# An antibody Fv against ribosomal protein L30, swap by swap

A lone histidine supplies the only aromatic ring in this site on the bacterial 50S ribosomal protein L30. It sits in a helix, with a strand on one side and an arginine-bearing loop nearby.

The target sequence is: MTDVATKPKGPSRRARKAAGGRAIKVTLVRSLIGSPRDQRETAKGLGLRKLRSHAVLEDTPAVRGMVRKIAHAVEVETVEKP

The starting antibody Fv is: VH: EVQLQQSGPELVQPGASVKISCKTSGYRFTSSKIHWVKQSHGKSLEWIGGIIVVLGVASYKQSFKDKATLTVDKSSSTAYMELNSLTSEDSAVYYCATTKHDYWGQGTLVTVSA VL: DILLTQSPAILSVSPGERVSFSCRASQSISRELHWFQQRINGSPRLLIEYASSLQSGIPSRFSGSGSGTDFTLTINSVESEDIADYYCQQGYSYPYTFGSGTKLEIK

The two are predicted to dock like this:
Amino acid sequence: MTDVATKPKGPSRRARKAAGGRAIKVTLVRSLIGSPRDQRETAKGLGLRKLRSHAVLEDTPAVRGMVRKIAHAVEVETVEKP
Amino acid sequence: EVQLQQSGPELVQPGASVKISCKTSGYRFTSSKIHWVKQSHGKSLEWIGGIIVVLGVASYKQSFKDKATLTVDKSSSTAYMELNSLTSEDSAVYYCATTKHDYWGQGTLVTVSA
Amino acid sequence: DILLTQSPAILSVSPGERVSFSCRASQSISRELHWFQQRINGSPRLLIEYASSLQSGIPSRFSGSGSGTDFTLTINSVESEDIADYYCQQGYSYPYTFGSGTKLEIK
């Protein structure tokens, strides 16, 4: 079983300081073209506009719910110091 | 070397629960998803679900939503699958697998006695 | 759920022959089709990802092709170590699904 595992391209967003220090990086690694509308709108809501783009988000229940809707299409990791 | 080491075989009574472990090493556990797959004797592979390790967020095939529960313990780099209310139809080999480097555990045989 | 239909169920060939495995998806899955080998008593082993990308450590006699709904795994010269079951798997959407498999036998 495999997922798309590719290197990020282009500039990455810098980590933003979050309350409690719980920031996550969500990267879109699979195209949602042809996917149901709610999945495409979820990606837009997370700030994932194109393939290989990422967003730095706070780990909240709302964000977790959005990520779960498109779990097949994203990679998620902790934000690390540069 | 990436390794996924699963817990040993289980022989259990109908109605019981089992919790299978999948201990990982050799890669960054929190940057991965762990998937679980069922293989009944003489049958194909069936995806049960997957978990985004860093968030503990699980997704399930519909038929397994009331059967399986996926969890992780980040401190020990171990993923778990619990199967509840076991019946003979749950007798199978269960695999864990990572999707980043395509590594599979050795499988855990679960036998539910009649 | 996306249905993957593998054919034939059994391939019986002589060493050195070229063999092809078919996998057909019930809807377009682009190139999100992966091939696995499973030897008796073994775990699945990834051969080909994204329809055609050969995994590191897999012999070059293995190749894959296709896009959309029709996919093929090919062994250009079968060896005795290739005796196994072969599965296709789609990674296009959850739930992931597998084909029913094709068993390769050596005459």

Every structure and binding effect described here comes from computer prediction, with nothing measured. Numbering runs sequentially along each chain, and each mutant is compared with the parent sequence, the best design up to that point.

At the start, heavy-chain CDR-H2 lies across the target's helix (Arg64 to His72) and strand (Val74 to Thr78). The light chain meets the target's His72 and, in the loop, Arg30.

## Around the target's helix

The first mutant, heavy-chain Thr30Arg and His35Ile with light-chain Ser93Gln, is predicted to bind far worse. The first two swaps leave no lasting target contact, and Gln93 only grazes the target's His72, as serine did. The binding pose moves, but these faint contacts do not explain the loss.

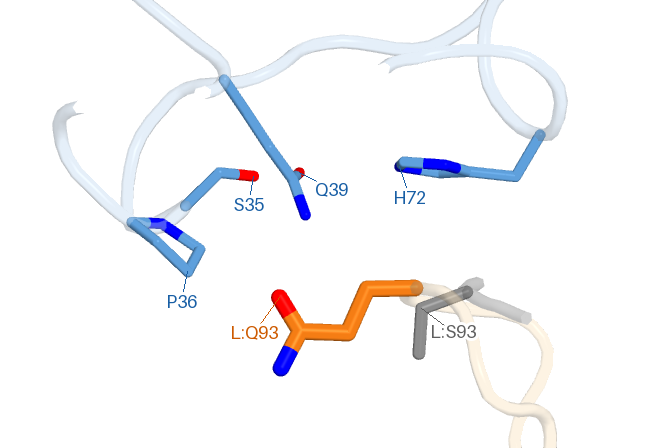
Light-chain Ser93Gln is shown near the target's Ser35, Pro36, Gln39 and His72, with the old side chain gray, the new one orange and target residues blue. Here and below, any dashes link polar atoms that lie close in one sampled model; some don't hold up in repeat predictions, and the text doesn't count them.

Heavy-chain Val57Ile and Asp102Lys with light-chain Tyr94Phe are predicted to be damaging. Ile57 keeps the target's Arg68 but loses Arg64, Phe94 keeps His72 but loses Ala71, and position 102 stays out of contact. Heavy-chain Leu55 also leaves the target's Ile24. Gains by heavy-chain Lys33 and Ser59 apparently do not compensate.

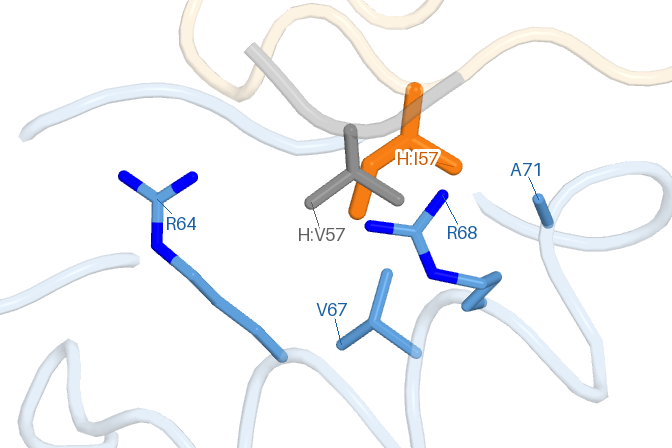
Heavy-chain Val57Ile is shown with the target's Arg64, Val67, Arg68 and Ala71.

Heavy-chain Val57Ala, on its own, is far inferior by the score. Valine rests against the target's Arg64 and Arg68, while alanine reaches only Arg68. Arginine has a long hydrocarbon stem beneath its charge, and a single methyl group probably covers too little of this pair.

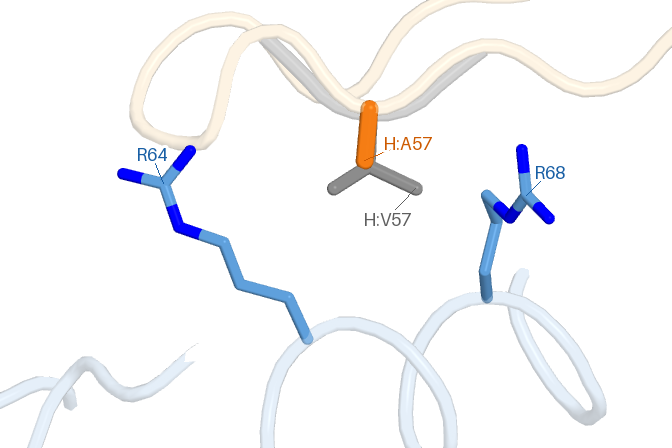
Heavy-chain Val57Ala is shown with the target's Arg64 and Arg68.

Light-chain Tyr94Lys is predicted to be severely damaging. The tyrosine in CDR-L3 lies against the target's Ala71 and His72, whereas the mutant cannot be placed reliably. Trading a flat ring for a flexible positive charge plausibly suits this arginine-rich helix poorly.

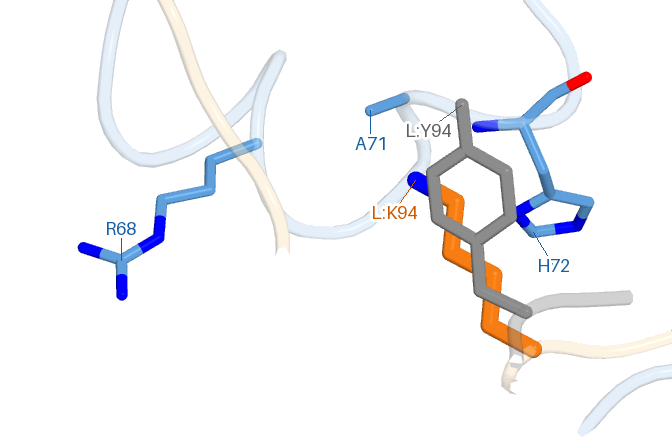
Light-chain Tyr94Lys, overlaid on the parent's pose, is shown with the target's Arg68, Ala71 and His72.

## CDR-H3 and the helix-strand groove

Heavy-chain Thr99Ile is predicted to be tolerated, with essentially no change. Neither residue holds a steady target contact from this CDR-H3 position. The pose shifts and heavy-chain Leu55 loses its backbone hydrogen bond to the target's Arg64, and the parent sequence stays.

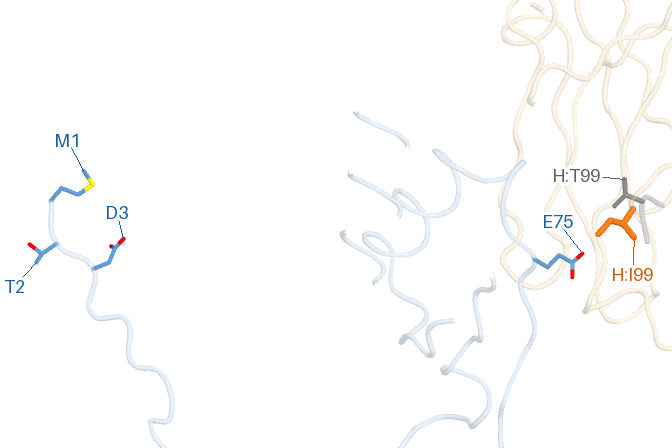
Heavy-chain Thr99Ile is shown with the target's Met1, Thr2, Asp3 and Glu75.

Heavy-chain Leu55Met with light-chain Ser30Asn and Tyr92Phe is predicted to bind better, and becomes the parent sequence. Like leucine, Met55 contacts the target's Ile24, Val67 and Val76. It adds packing against Val63 and Arg64, while giving up Asp59 and the backbone hydrogen bond to Arg64. A flexible, unbranched side chain may fit this hydrophobic groove more closely.

On the light chain, Asn30 now brushes the target's Ile33, and position 92 exchanges a backbone hydrogen bond to Arg30 for glancing contacts along the loop and with His72. The credit belongs to the three swaps together.

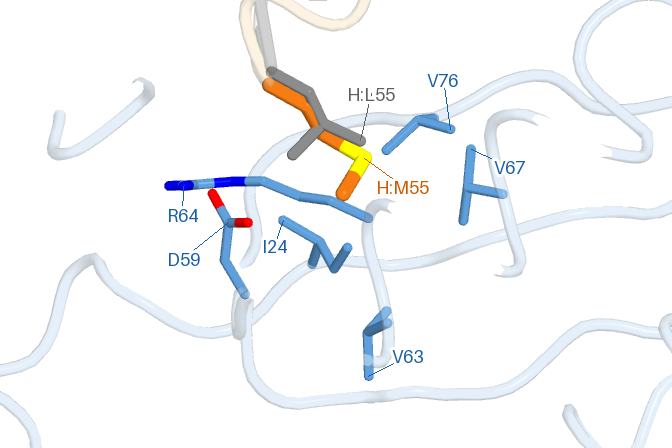
Heavy-chain Leu55Met is shown with the target's Ile24, Asp59, Val63, Arg64, Val67 and Val76.

## The histidine and its neighboring loop

Heavy-chain Gly56Ser with light-chain Phe92Lys and Tyr96Thr is predicted to bind much worse. Position 56 makes no steady contact either way. Lys92 hydrogen-bonds to the backbone of the target's Ile33, but Thr96 loses tyrosine's faint contacts with Arg30 and His72. Light-chain Glu32 and Tyr94 also lose the target's Arg30 and Ala71, respectively, so removing two rings may loosen the whole patch.

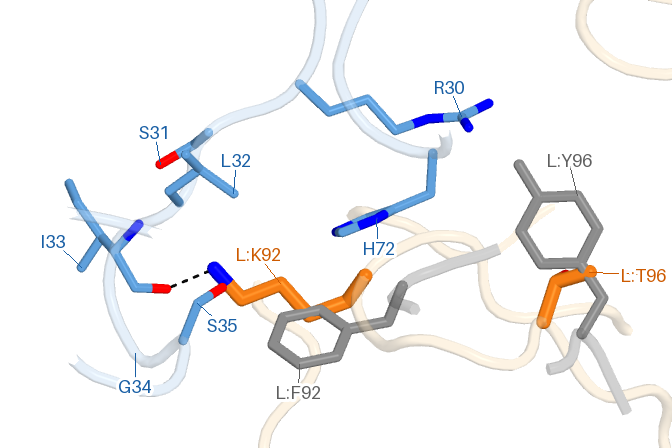
Light-chain Phe92Lys and Tyr96Thr are shown with the target's Arg30 to Ser35 loop and His72.

Heavy-chain Lys33Gln and Val57Ile with light-chain Tyr96Phe are predicted to be advantageous, and all three carry forward. Gln33 keeps lysine's hydrogen bonds to the backbone of the target's Ala71 and Val74, without bringing a positive charge to a basic protein. Ile57 covers both Arg64 and Arg68 this time, and Phe96 settles against His72, which tyrosine only skimmed.

Heavy-chain Met55 gains a backbone hydrogen bond to the target's Arg64, and light-chain His34 bonds to Arg30. Val57Ile has now appeared in both a gain and a loss, so its own effect is unresolved.

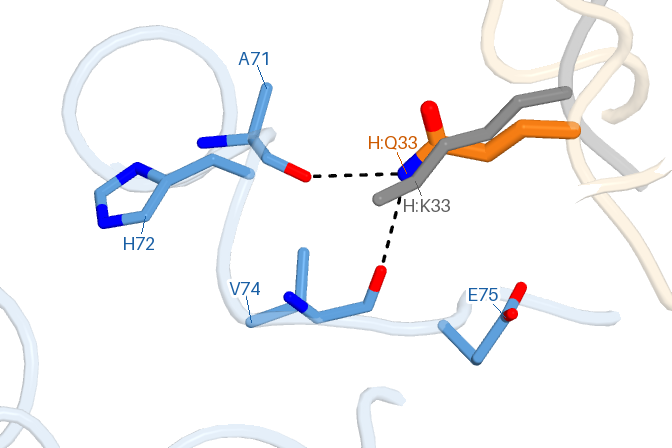
Heavy-chain Lys33Gln is shown with the target's Ala71, His72, Val74 and Glu75.

Heavy-chain Ser31Gly and Ile52Leu with light-chain Gly91Glu are inferior by the score. Gly31 still grazes the target's strand, and Leu52 still meets Ala71 and Val76. Glu91 adds a salt bridge, packing and a backbone hydrogen bond with the target's Arg30. However, light-chain His34 loses its bond to that arginine, and heavy-chain Val54 leaves the target's Thr78. An attractive new charge pair does not guarantee a net gain.

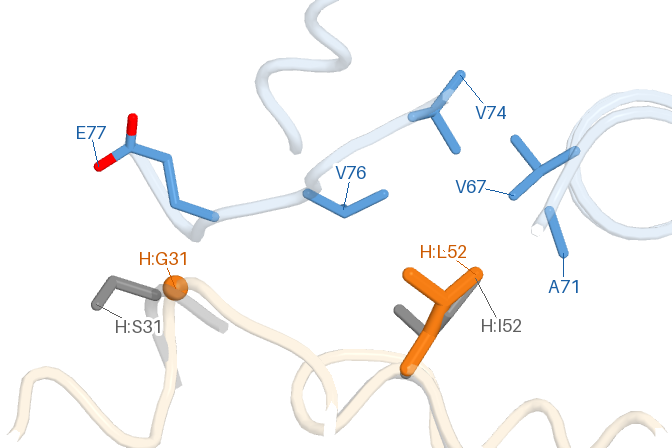
Heavy-chain Ile52Leu and Ser31Gly are shown with the target's Val67, Ala71, Val74, Val76 and Glu77.

A mutant with light-chain Glu49Gln, Gly91Tyr and Phe92Tyr is predicted to bind worse. Framework position 49 remains out of contact. Tyr91 leans on the target's Arg30 and bonds to it through the backbone, but light-chain His34 again loses that partner. Tyr92 lacks the backbone hydrogen bond that Phe92 makes to the target's His72 in the current parent sequence. A side chain at 91 may disturb its neighbors, though no mutant tests that alone.

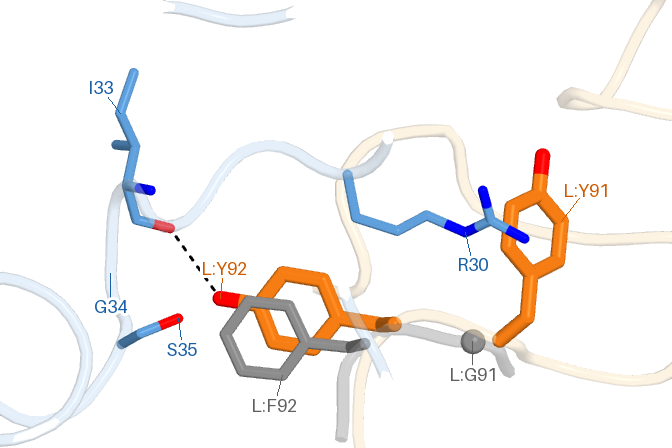
Light-chain Phe92Tyr and Gly91Tyr are shown with the target's Arg30, Ile33, Gly34 and Ser35.

## Along CDR-H2

Heavy-chain Met55Leu and Thr99Ile with light-chain Tyr94Phe are predicted to be strongly damaging. Leu55 drops the target's Val67, consistent with methionine filling the groove better. Phe94 retains Ala71 and His72, and Ile99 gains contacts with Arg30 and Glu75. Light-chain Asn30 loses a hydrogen bond to the target's Ile33 backbone, so the cause may be spread across both chains.

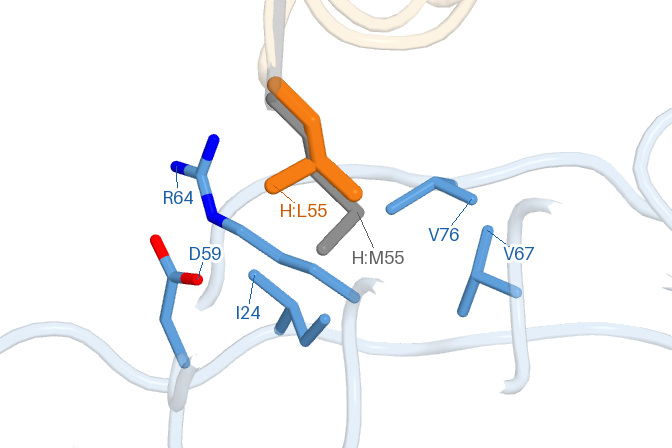
Heavy-chain Met55Leu is shown with the target's Ile24, Asp59, Arg64, Val67 and Val76.

With heavy-chain Ile57Gln, Thr99Tyr and Lys100Asn, the design is far inferior by the score. The pose changes: Gln57 leaves the target's Arg64 and Arg68 for Thr60, Tyr99 moves from near Glu75 to Gly47 and Ala55, and Asn100 meets Arg49. Removing Lys100 relieves a like-charge encounter with the target's Arg52, but that apparently cannot offset leaving the helix arginines.

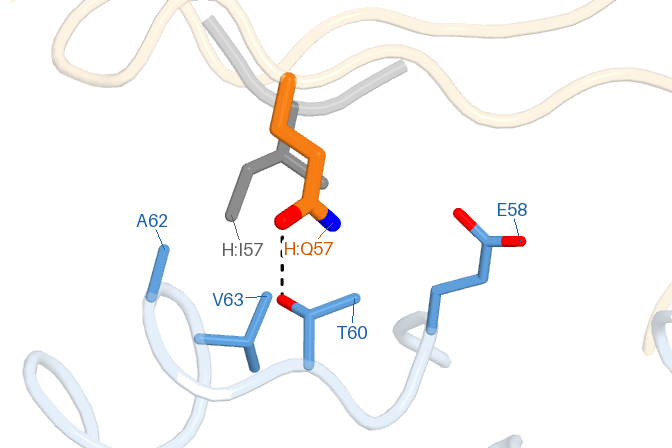
Heavy-chain Ile57Gln is shown with the target's Glu58, Thr60, Ala62 and Val63, with the parent overlaid on the mutant's pose.

The heavy-chain combination Val54Thr, Met55Phe and Ser59Asn is predicted to be tolerated, about level with the parent sequence, which is kept. Thr54 adds a hydrogen bond to the target's Val76 backbone but gives up Glu77 and Thr78. Phe55 reaches the same four groove residues as methionine, without the backbone bond to Arg64, and position 59 still just brushes Ala71. Gains along the target's loop seem to balance losses at its helix arginines.

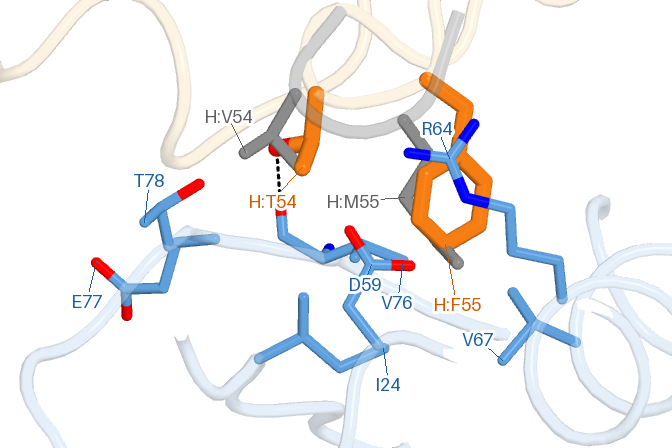
Heavy-chain Met55Phe and Val54Thr are shown with the target's Ile24, Asp59, Arg64, Val67, Val76, Glu77 and Thr78.

## The strand edge and the CDR loops around it

Heavy-chain Ser31Pro alone is predicted to bind better and enters the parent sequence. Serine skims the target's Glu75 to Glu77, while proline makes no steady contact. The pose shifts, and neighboring heavy-chain Ser32 now rests on Glu75 and hydrogen-bonds to the Val76 backbone.

Proline restricts backbone motion, so it may help by shaping CDR-H1. The predicted gain comes even though heavy-chain Arg28 loses a salt bridge to the target's Glu77 and heavy-chain Val54 loses Thr78.

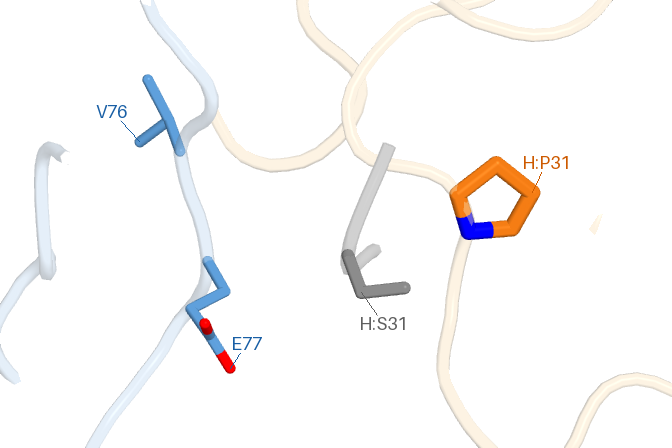
Heavy-chain Ser31Pro is shown with the target's Val76 and Glu77.

Heavy-chain Gln33Val and Val54Glu with light-chain Phe92Lys are predicted to be very damaging. Valine's side chain cannot donate hydrogen bonds, and those to the target's Ala71 and Val74 vanish as the pose shifts. Glu54 gains a bond to Thr78 but puts an acid beside Glu77. Lys92 trades packing against Gly34 for a bond to the Ile33 backbone. Losing glutamine's two bonds is a plausible contributor.

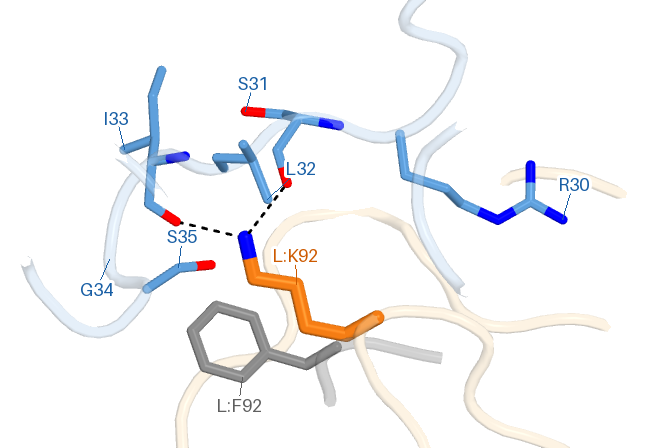
Light-chain Phe92Lys is shown with the target's loop from Arg30 to Ser35.

Heavy-chain Ser32Leu with light-chain Asn30Gly and Phe92Trp is predicted to bind far worse, again in an altered pose. Trp92 preserves phenylalanine's contacts with the target's Gly34 and His72. Leu32 loses Glu75 and the bond to Val76, and Gly30 loses the bond to Ile33. That points toward the two missing polar side chains, without proving it.

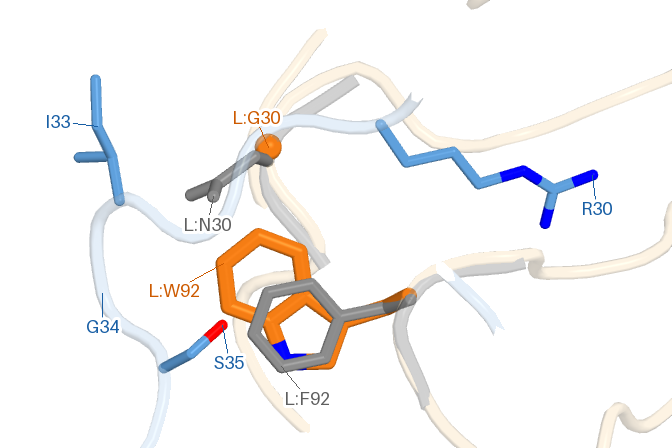
Light-chain Phe92Trp and Asn30Gly are shown with the target's Arg30, Ile33, Gly34 and Ser35.

Introducing heavy-chain Ile52Tyr and Val54Tyr with light-chain Glu32Tyr leaves the design far inferior by the score. In the parent sequence, the two heavy-chain residues flank the target's Val76, and Glu32 lies against Arg30. The mutant yields no trustworthy model of the complex, so crowding by the large rings is only a guess.

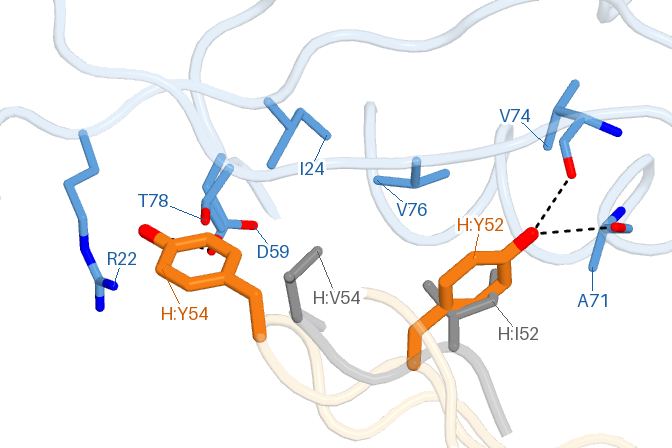
Heavy-chain Ile52Tyr and Val54Tyr are shown with the target's Arg22, Ile24, Asp59, Ala71, Val74, Val76 and Thr78.

Heavy-chain Met55Ala with light-chain Gly91Leu and Phe92Gln is predicted to bind much worse. Its placement is also too uncertain to read contacts from. Alanine would presumably leave methionine's groove largely empty, while the light-chain swaps add bulk near the target's Arg30 and remove the ring beside Gly34.

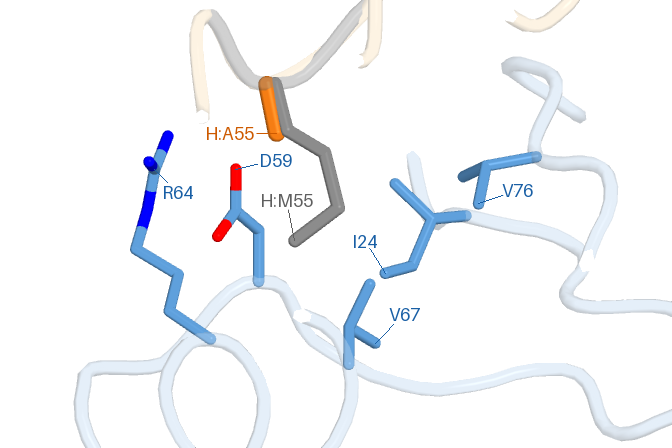
Heavy-chain Met55Ala, overlaid on the parent's pose, is shown with the target's Ile24, Asp59, Arg64, Val67 and Val76.

## What this surface wants

The best design carries heavy-chain Ser31Pro, Lys33Gln, Leu55Met and Val57Ile, with light-chain Ser30Asn, Tyr92Phe and Tyr96Phe. It is predicted to bind far better than the start, with a confidently modelled interface.

Its sequence is: VH: EVQLQQSGPELVQPGASVKISCKTSGYRFTPSQIHWVKQSHGKSLEWIGGIIVVMGIASYKQSFKDKATLTVDKSSSTAYMELNSLTSEDSAVYYCATTKHDYWGQGTLVTVSA VL: DILLTQSPAILSVSPGERVSFSCRASQSINRELHWFQQRINGSPRLLIEYASSLQSGIPSRFSGSGSGTDFTLTINSVESEDIADYYCQQGFSYPFTFGSGTKLEIK

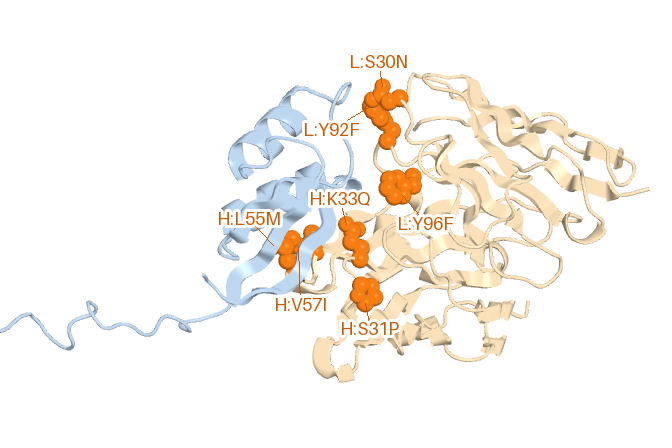
The final complex is shown with the target pale blue, the binder pale orange and side chains that differ from the start as orange spheres.

On the heavy chain, the predictions favor a large hydrophobic residue at 55, preferably methionine, in the groove formed by the target's Ile24, Arg64, Val67 and Val76. Branched aliphatic residues suit positions 52 and 54 beside Val76, and position 57 across the arginine stems. Heavy-chain Ser32 and Gln33 supply hydrogen bonds to the target's backbone, with Pro31 apparently helping to position the loop.

On the light chain, the predictions favor rings at 92, 94 and 96 around the target's His72, with Asn30 bonding to the Ile33 backbone and Glu32 against Arg30.

The clearest swaps to avoid are alanine at heavy-chain 57 and lysine at light-chain 94, each predicted to be very damaging alone. Evidence from combined swaps also argues against replacing light-chain Gly91, putting tyrosines at heavy-chain 52 and 54, or removing the polar side chains that bond to the target's backbone.